Fitting a nanobody to an archaeal PqqD family protein

How does a binder hold a surface that mixes small nonpolar side chains with charged ones? Nonpolar groups reward a close fit, while a charge loses its water on burial and generally needs a partner in return. That is the problem posed by this site on an archaeal PqqD family protein, built from helices, strands and loops. The binder is a nanobody of 121 residues.

Target sequence: MTVEIEVPVDHPLNSYRPVRTPVWWGWRGEVGKRCSSPSHTGRPVVLRIEKQFSRFERALARLFRAPKEVRRPLDQMNSLIWELADGQHDFADIVQHLNDAFEEEATPVVERSTAAVRGFVALGVMKLVPEGGAVTWTTEPGQVPQEQSLEPKDPDMDHWS

Starting nanobody: QVQLQESGGGLVQAGGSLRLSCAASRSLSGNYDMNWYRQPPGMQRELVATILSDGLELYADSVKGRFTISRDRARNTVYLQMNSLKPEDTGVYYCNAWLHPPGTLTYDSYWGQGTQVTVSS

Folding the sequences together gives this model.
Amino acid sequence: MTVEIEVPVDHPLNSYRPVRTPVWWGWRGEVGKRCSSPSHTGRPVVLRIEKQFSRFERALARLFRAPKEVRRPLDQMNSLIWELADGQHDFADIVQHLNDAFEEEATPVVERSTAAVRGFVALGVMKLVPEGGAVTWTTEPGQVPQEQSLEPKDPDMDHWS
Amino acid sequence: QVQLQESGGGLVQAGGSLRLSCAASRSLSGNYDMNWYRQPPGMQRELVATILSDGLELYADSVKGRFTISRDRARNTVYLQMNSLKPEDTGVYYCNAWLHPPGTLTYDSYWGQGTQVTVSS
């Protein structure tokens, strides 16, 4: 049975579409729980964010061939939120879809969705677009350079959130 | 560990102004949101204003156009400018920070102790 989730009318995100920005990201792992939106594949998402090196740090990174990327694997719920942040869903839509796919696991769904969206904004990979606003950038995954990978280099040591 | 200290509260006549400050005990470098809540007498705490990590300002409908949130990253301080105050704005005002650690989507939440604002008619 589908339960309609009420996002309070005065919730600060209620009138916004959370929209992912152009970053390198892709899928890994198997299909899990899905919602009904065609934007949701059900696969875990991995984000790739380029490290910001100082001039000294860049010289050291070249000398030791250190990678310029940080990989951010997303859990199943945050992967759903990420995939629905395509400019076609407002915050209330995303909350509803998360609840439909994960039910009790998503509880408390409004608070969880709020924290995730604020976290993505803090990472610099998501913007809040007001109702009626235009999305002027691509939301499709970027290309991963050939020398880099979204897969963990050491599965036991490369765990993130 | 971050400690937040509010200041600037007090007694003011309706139509007046107050500016609240919230100073953090250490630099909040990186990405963080700052929030102001208020608790009117005998009521539950309610969100008043937010400034997100990217600078977007969000306001409760009851204060839009009268209150302005701002942030001074150099002084580790957030402000709430409250103009055209009404008796309904009376309550304890709390500062709240959401710190977003790098590499995760989790956050740590820290609360101030509150400052009293009383608006007399």

The structures here are computed rather than measured, and each change in binding reflects how a predictive model rates that design's interface. Numbering runs sequentially along each chain, with no antibody scheme. Every swap is made in the nanobody, and each design is compared with the reference, the best design up to that point.

1. What does L52→F do in CDR2? Predicted binding is much weaker, and the starting design remains the reference. The binder's L52 lies against the target's R118, whereas with phenylalanine the model finds no reliable placement for the nanobody. A rigid ring may be hard to accommodate with the surrounding residues as they stand.

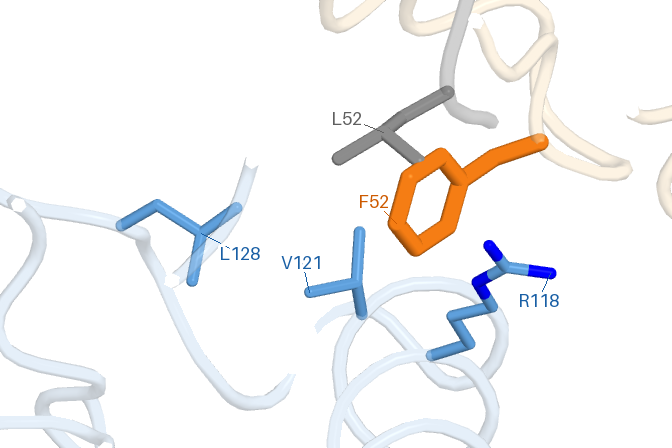
L52→F near the target's R118, V121 and L128, with the old side chain gray, the new one orange and target residues blue. In every panel, a dashed line is a polar contact in that particular model; only those that persist from model to model count as bonds in the text.

2. How does G103→P fare in CDR3? The calculation disfavors it, and the swap is dropped. The binder's G103 only grazes the target's R72, and with proline the docking becomes uncertain. Proline restricts the backbone far more than glycine, which may matter in this setting, but so faint a contact explains little.

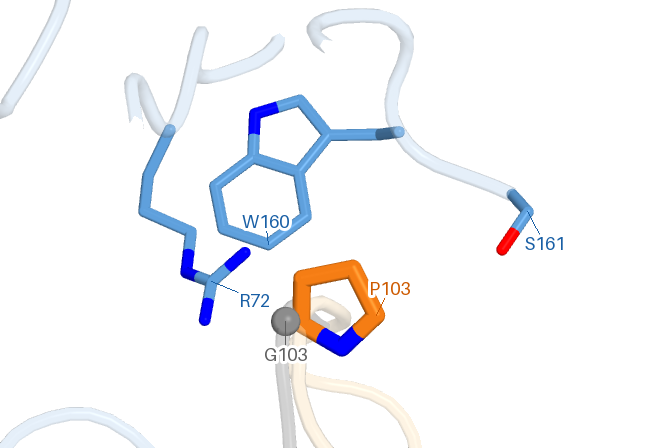
G103→P with the target's R72, W160 and S161.

3. What follows from D33→T in CDR1? Predicted binding is far weaker, so aspartate stays. The binder's D33 forms a salt bridge with the target's R118, and the threonine design has no dependable bound structure. Threonine can hydrogen bond but carries no charge, which suggests that this arginine needs a negative partner.

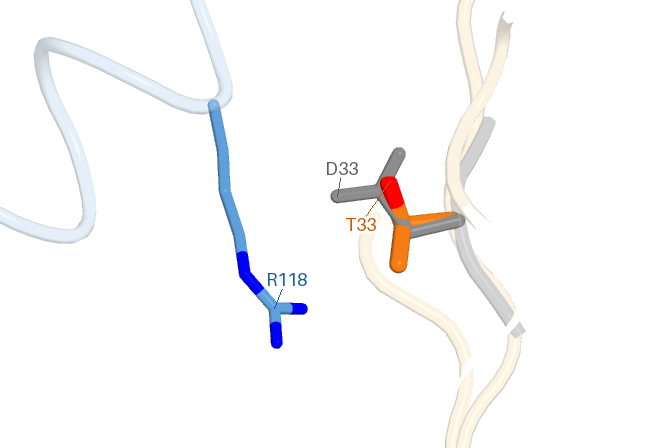
D33→T overlaid on the reference's pose, beside the target's R118.

4. And E57→P, in CDR2? This design is strongly favored by the calculation and becomes the reference. The binder's E57 has no consistent contact, and P57 merely brushes the target's Y16. Nearby, the binder's L58 trades the target's P12 for L128, and the binder's S62 gains side-chain and backbone hydrogen bonds to the target's D10. The benefit is probably indirect, with proline shaping the backbone so that its neighbors sit better.

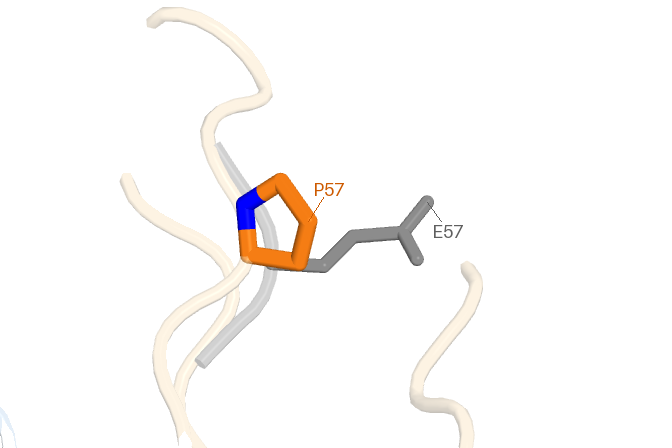
E57→P, with no target residue near enough to be drawn.

5. What about T50→V together with L52→Y in CDR2? Predicted binding is much weaker, and neither swap is kept. In the reference, the binder's T50 hydrogen bonds to and rests on the target's R118, while L52 meets the target's R118, V121 and L128. Valine removes a hydroxyl and tyrosine adds a large ring, and together they leave no trustworthy pose. Either could be responsible.

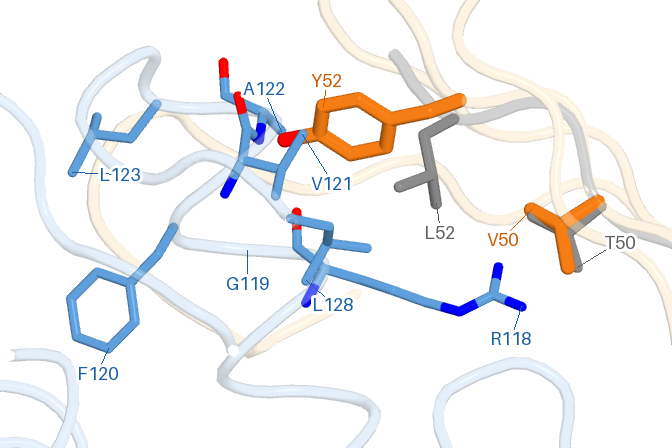
T50→V and L52→Y overlaid on the reference's pose, with target residues including R118, V121 and L128.

6. Where does N31→P in CDR1, combined with G103→P in CDR3, lead? Predicted binding is stronger, and the pair enters the reference. The binder's P31 still sits on the target's A122 but lacks the asparagine's hydrogen bond to that backbone. Position 103 keeps its backbone hydrogen bond to the target's R72, and the binder's A60 leaves the target's D10. These contacts do not explain the gain, though stiffer loops might. G103→P was disfavored alone, but on a different reference, so neither proline can be given the credit.

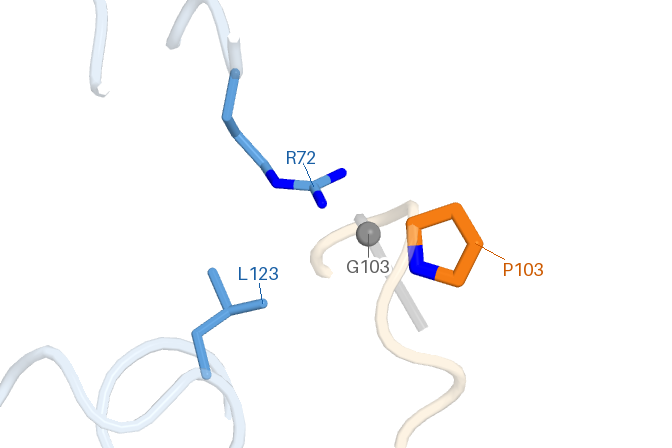
G103→P with the target's R72 and L123.

7. How does the site respond to L105→Y in CDR3? The calculation strongly disfavors the swap, and leucine is retained. The binder's L105 nestles among the target's N78, G119, F120 and L123, while the tyrosine design cannot be placed with confidence. This mostly nonpolar spot seems to suit a branched aliphatic side chain better than a flat ring with a polar group.

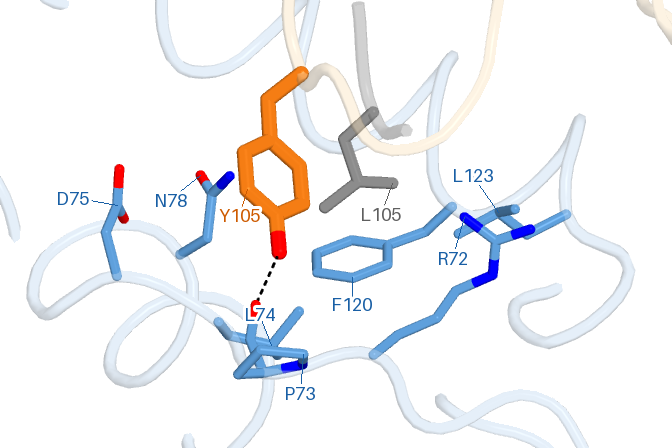
L105→Y among target residues including N78, F120 and L123.

8. What does L52→F give on the present reference? Predicted binding is again much weaker, and the reference stands. The binder's L52 touches the target's R118, V121 and L128, and phenylalanine leaves the binding mode unresolved. The prolines acquired so far apparently do not suffice to accommodate the ring.

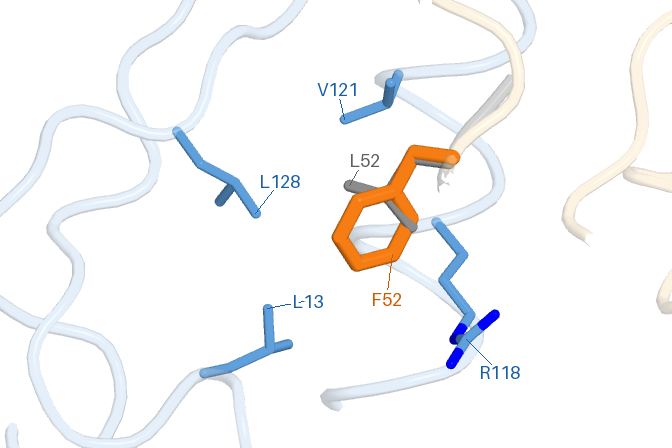
L52→F overlaid on the reference's pose, with the target's L13, R118, V121 and L128.

9. What comes of L58→A in CDR2? It is favored by the calculation and carried forward. The binder's L58 reaches the target's P12, L13, Y16 and L128, and alanine keeps only P12 and Y16. Elsewhere, though, the binder's L56 gains the target's Y16, P103 gains V70, and D33 presses against R118. Trimming one side chain may let the whole face settle closer.

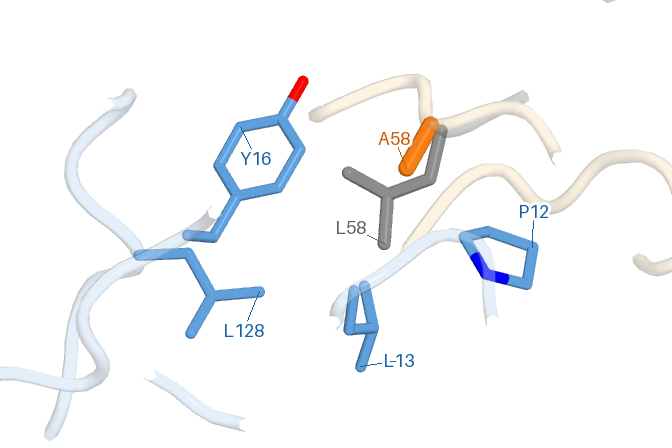
L58→A with the target's P12, L13, Y16 and L128.

10. What is the effect of P57→I with Y59→F in CDR2? Predicted binding is essentially unchanged, so the reference is kept. Old and new residues alike only skim the target, position 57 at Y16 and position 59 at P12. The binder's S53 gains a hydrogen bond to the backbone of the target's A122, with no net benefit. Since isoleucine serves here, the gain in design 4 may owe as much to removing glutamate as to adding proline.

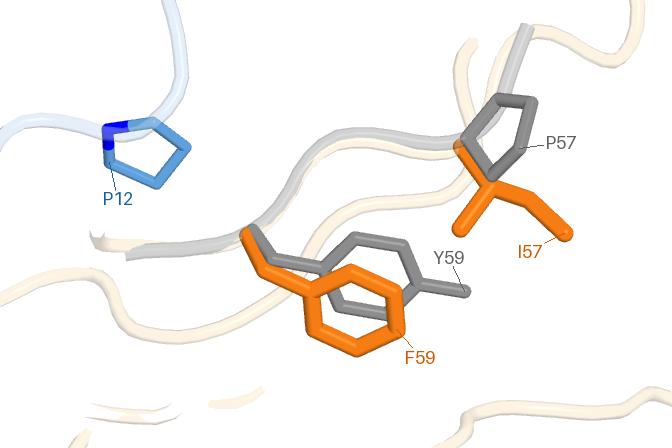
P57→I and Y59→F with the target's P12.

11. How do T50→M and L56→K fare together in CDR2? Predicted binding is far weaker, and both are discarded. The binder's M50 touches the target's P12, L13 and R118 but gives up threonine's hydrogen bond to R118. K56 keeps the target's L128 and loses Y16. The binder's K64 gains a hydrogen bond to the target's S15, and the binder's D61 is no longer near the like-charged target D10, yet these do not compensate. Crowding by methionine, or lysine's charge beside a nonpolar patch, could account for the loss.

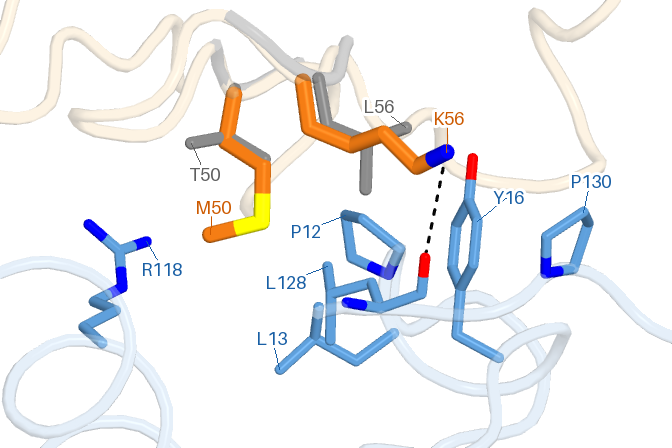
T50→M and L56→K with target residues including P12, L13, Y16, R118 and L128.

12. What happens with D33→Y in CDR1 and Y59→M in CDR2? The pair is heavily disfavored by the calculation and is not adopted. The binder's D33 both touches and forms a salt bridge with the target's R118, while Y59 hardly reaches the target's P12. The new design yields no convincing complex. Loss of the charge is the likelier cause, given design 3, although methionine is not tested separately.

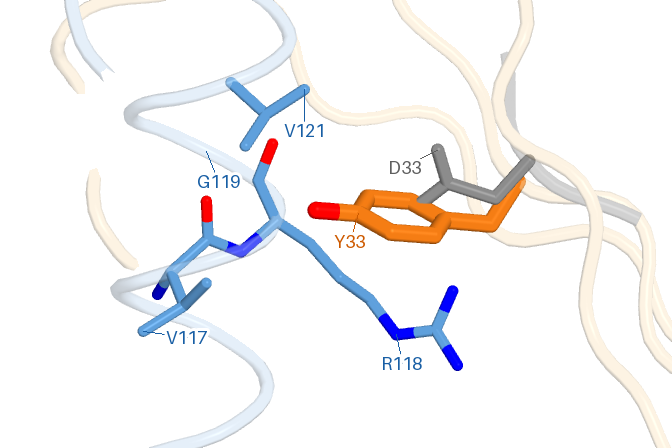
D33→Y overlaid on the reference's pose, with the target's V117, R118, G119 and V121.

13. What about changing all three CDRs, with D33→S, S53→P, W98→M and Y107→F? Predicted binding is much weaker, and the reference holds. There the binder's D33 pairs with the target's R118, S53 lies on A122, W98 covers A115 and R118, and Y107 meets A115. With no secure pose for the new design, its contacts cannot be followed. Serine's lack of charge could be enough, so this says little about the other three swaps.

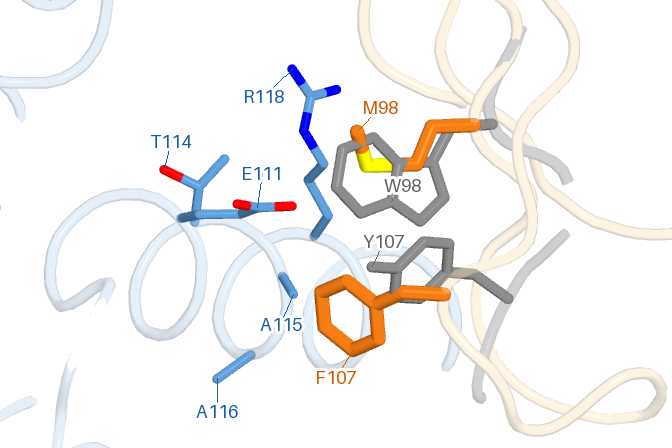
W98→M and Y107→F overlaid on the reference's pose, with target residues including T114, A115 and R118.

14. And the set P31→I, D33→N, Y59→N and P102→G, also spread over the three CDRs? The calculation strongly disfavors it, and nothing is carried forward. The binder's P31 rests on the target's A122, while Y59 is marginal at P12, as is P102 at A122 and L123. The new design's placement is uncertain. Asparagine at 33 has aspartate's shape without its charge, pointing again to the salt bridge with the target's R118, but losing two prolines could also loosen the loops.

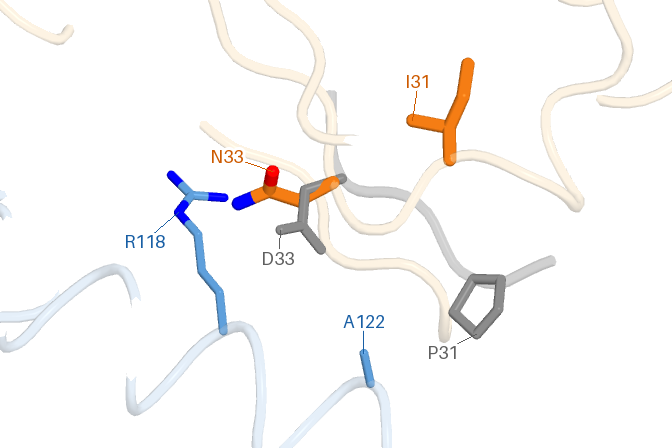
P31→I and D33→N overlaid on the reference's pose, with the target's R118 and A122.

15. What does D54→N do on its own in CDR2? Predicted binding is far weaker, so the swap is set aside. The binder's D54 leans on the target's V121, and the asparagine design has no reliable docking. Contact with a valine does not explain why a carboxylate is preferred in this setting.

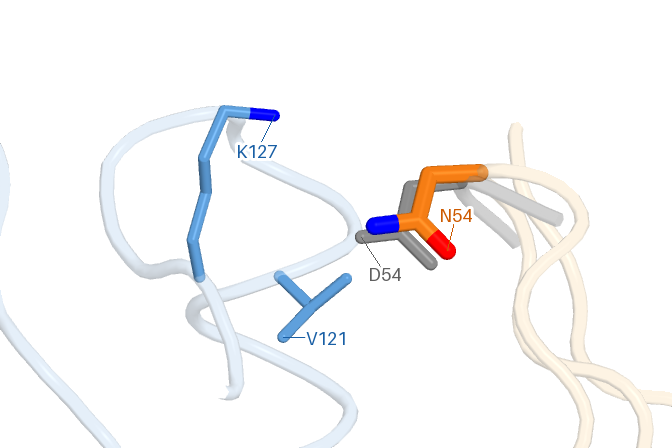
D54→N overlaid on the reference's pose, with the target's V121 and K127.

16. What results from L52→F and D54→N in CDR2, with H100→F and P103→Y in CDR3? Predicted binding is stronger, and this design becomes the reference. The binder's F52 keeps the target's R118 and L128 and adds P12, L13 and Y16, while N54 stays on V121. F100 adds the target's G119 to histidine's contacts with R118 and A122. Y103 retains the contact with the target's V70 and the backbone hydrogen bond to R72, and also lies against K51 and hydrogen bonds to the backbone of Q52.

There are costs. The binder's T50 exchanges its hydrogen bond to the target's R118 for contact with P12, D33 packs less closely on R118 while keeping the salt bridge, and A58 loses the target's Y16. Both CDR2 swaps were strongly disfavored alone, so context evidently matters. The earlier L58→A may leave room for F52, and the new CDR3 rings may steady the pose, but no single swap can claim the gain.

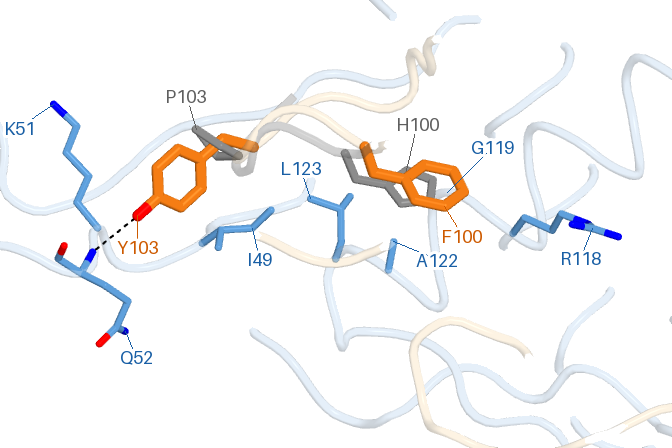
H100→F and P103→Y with target residues including K51, Q52, R118, G119 and A122.

17. How does L105→H fare in CDR3? It is strongly disfavored by the calculation, and the reference stays. The binder's L105 fits against the target's G119, F120 and L123, whereas histidine makes no lasting contact and the nanobody shifts position. As with tyrosine, a polar ring appears ill suited to this nonpolar spot.

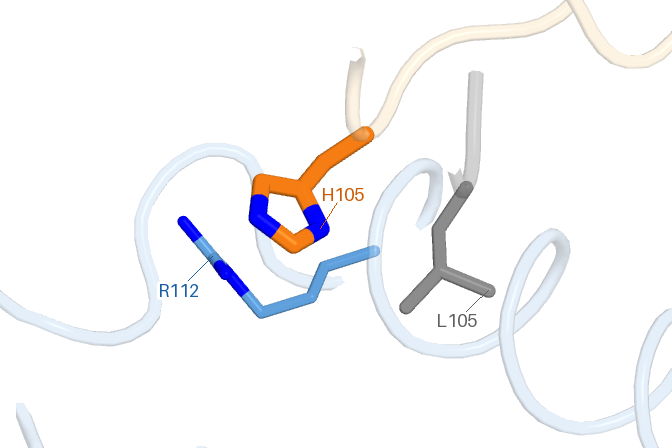
L105→H with the target's R112, the old binder overlaid on the new pose.

The best design overall is design 16, with a confidently modelled interface and much stronger predicted binding than the start. Its net swaps are N31→P, L52→F, D54→N, E57→P, L58→A, H100→F and G103→Y.

Final nanobody: QVQLQESGGGLVQAGGSLRLSCAASRSLSGPYDMNWYRQPPGMQRELVATIFSNGLPAYADSVKGRFTISRDRARNTVYLQMNSLKPEDTGVYYCNAWLFPPYTLTYDSYWGQGTQVTVSS

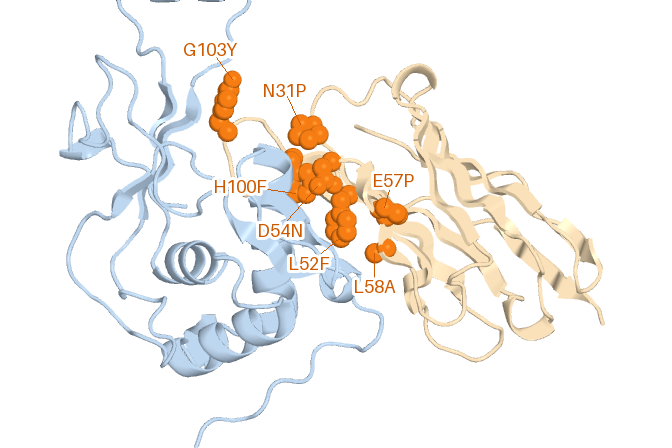
The final complex, with the target pale blue, the binder pale orange and side chains that differ from the start shown as orange spheres.

So what does this target want from a binder? The predictions favor a negative partner for the target's R118, supplied by the binder's D33 and supported by a hydrogen bond from N35. The binder's W98 and F100 lie against that same arginine and, with P31 and Y107, cover the helix from the target's A115 to A122. Leucine is favored at binder position 105, against the target's G119, F120 and L123.

On the target's P12, L13, Y16 and L128, the predictions favor nonpolar side chains whose sizes suit one another: the binder's F52 and L56 with a small A58. At binder position 57, proline is favored over glutamate, and isoleucine appears tolerated. Tyrosine at 103, as part of its combination, extends the interface toward the target's K51, Q52 and V70.

The calculations argue against removing the charge at binder position 33, placing a polar ring at 105, or pairing methionine at 50 with lysine at 56. They also caution against transferring F52 or N54 singly, since each is favored only in the company of other swaps.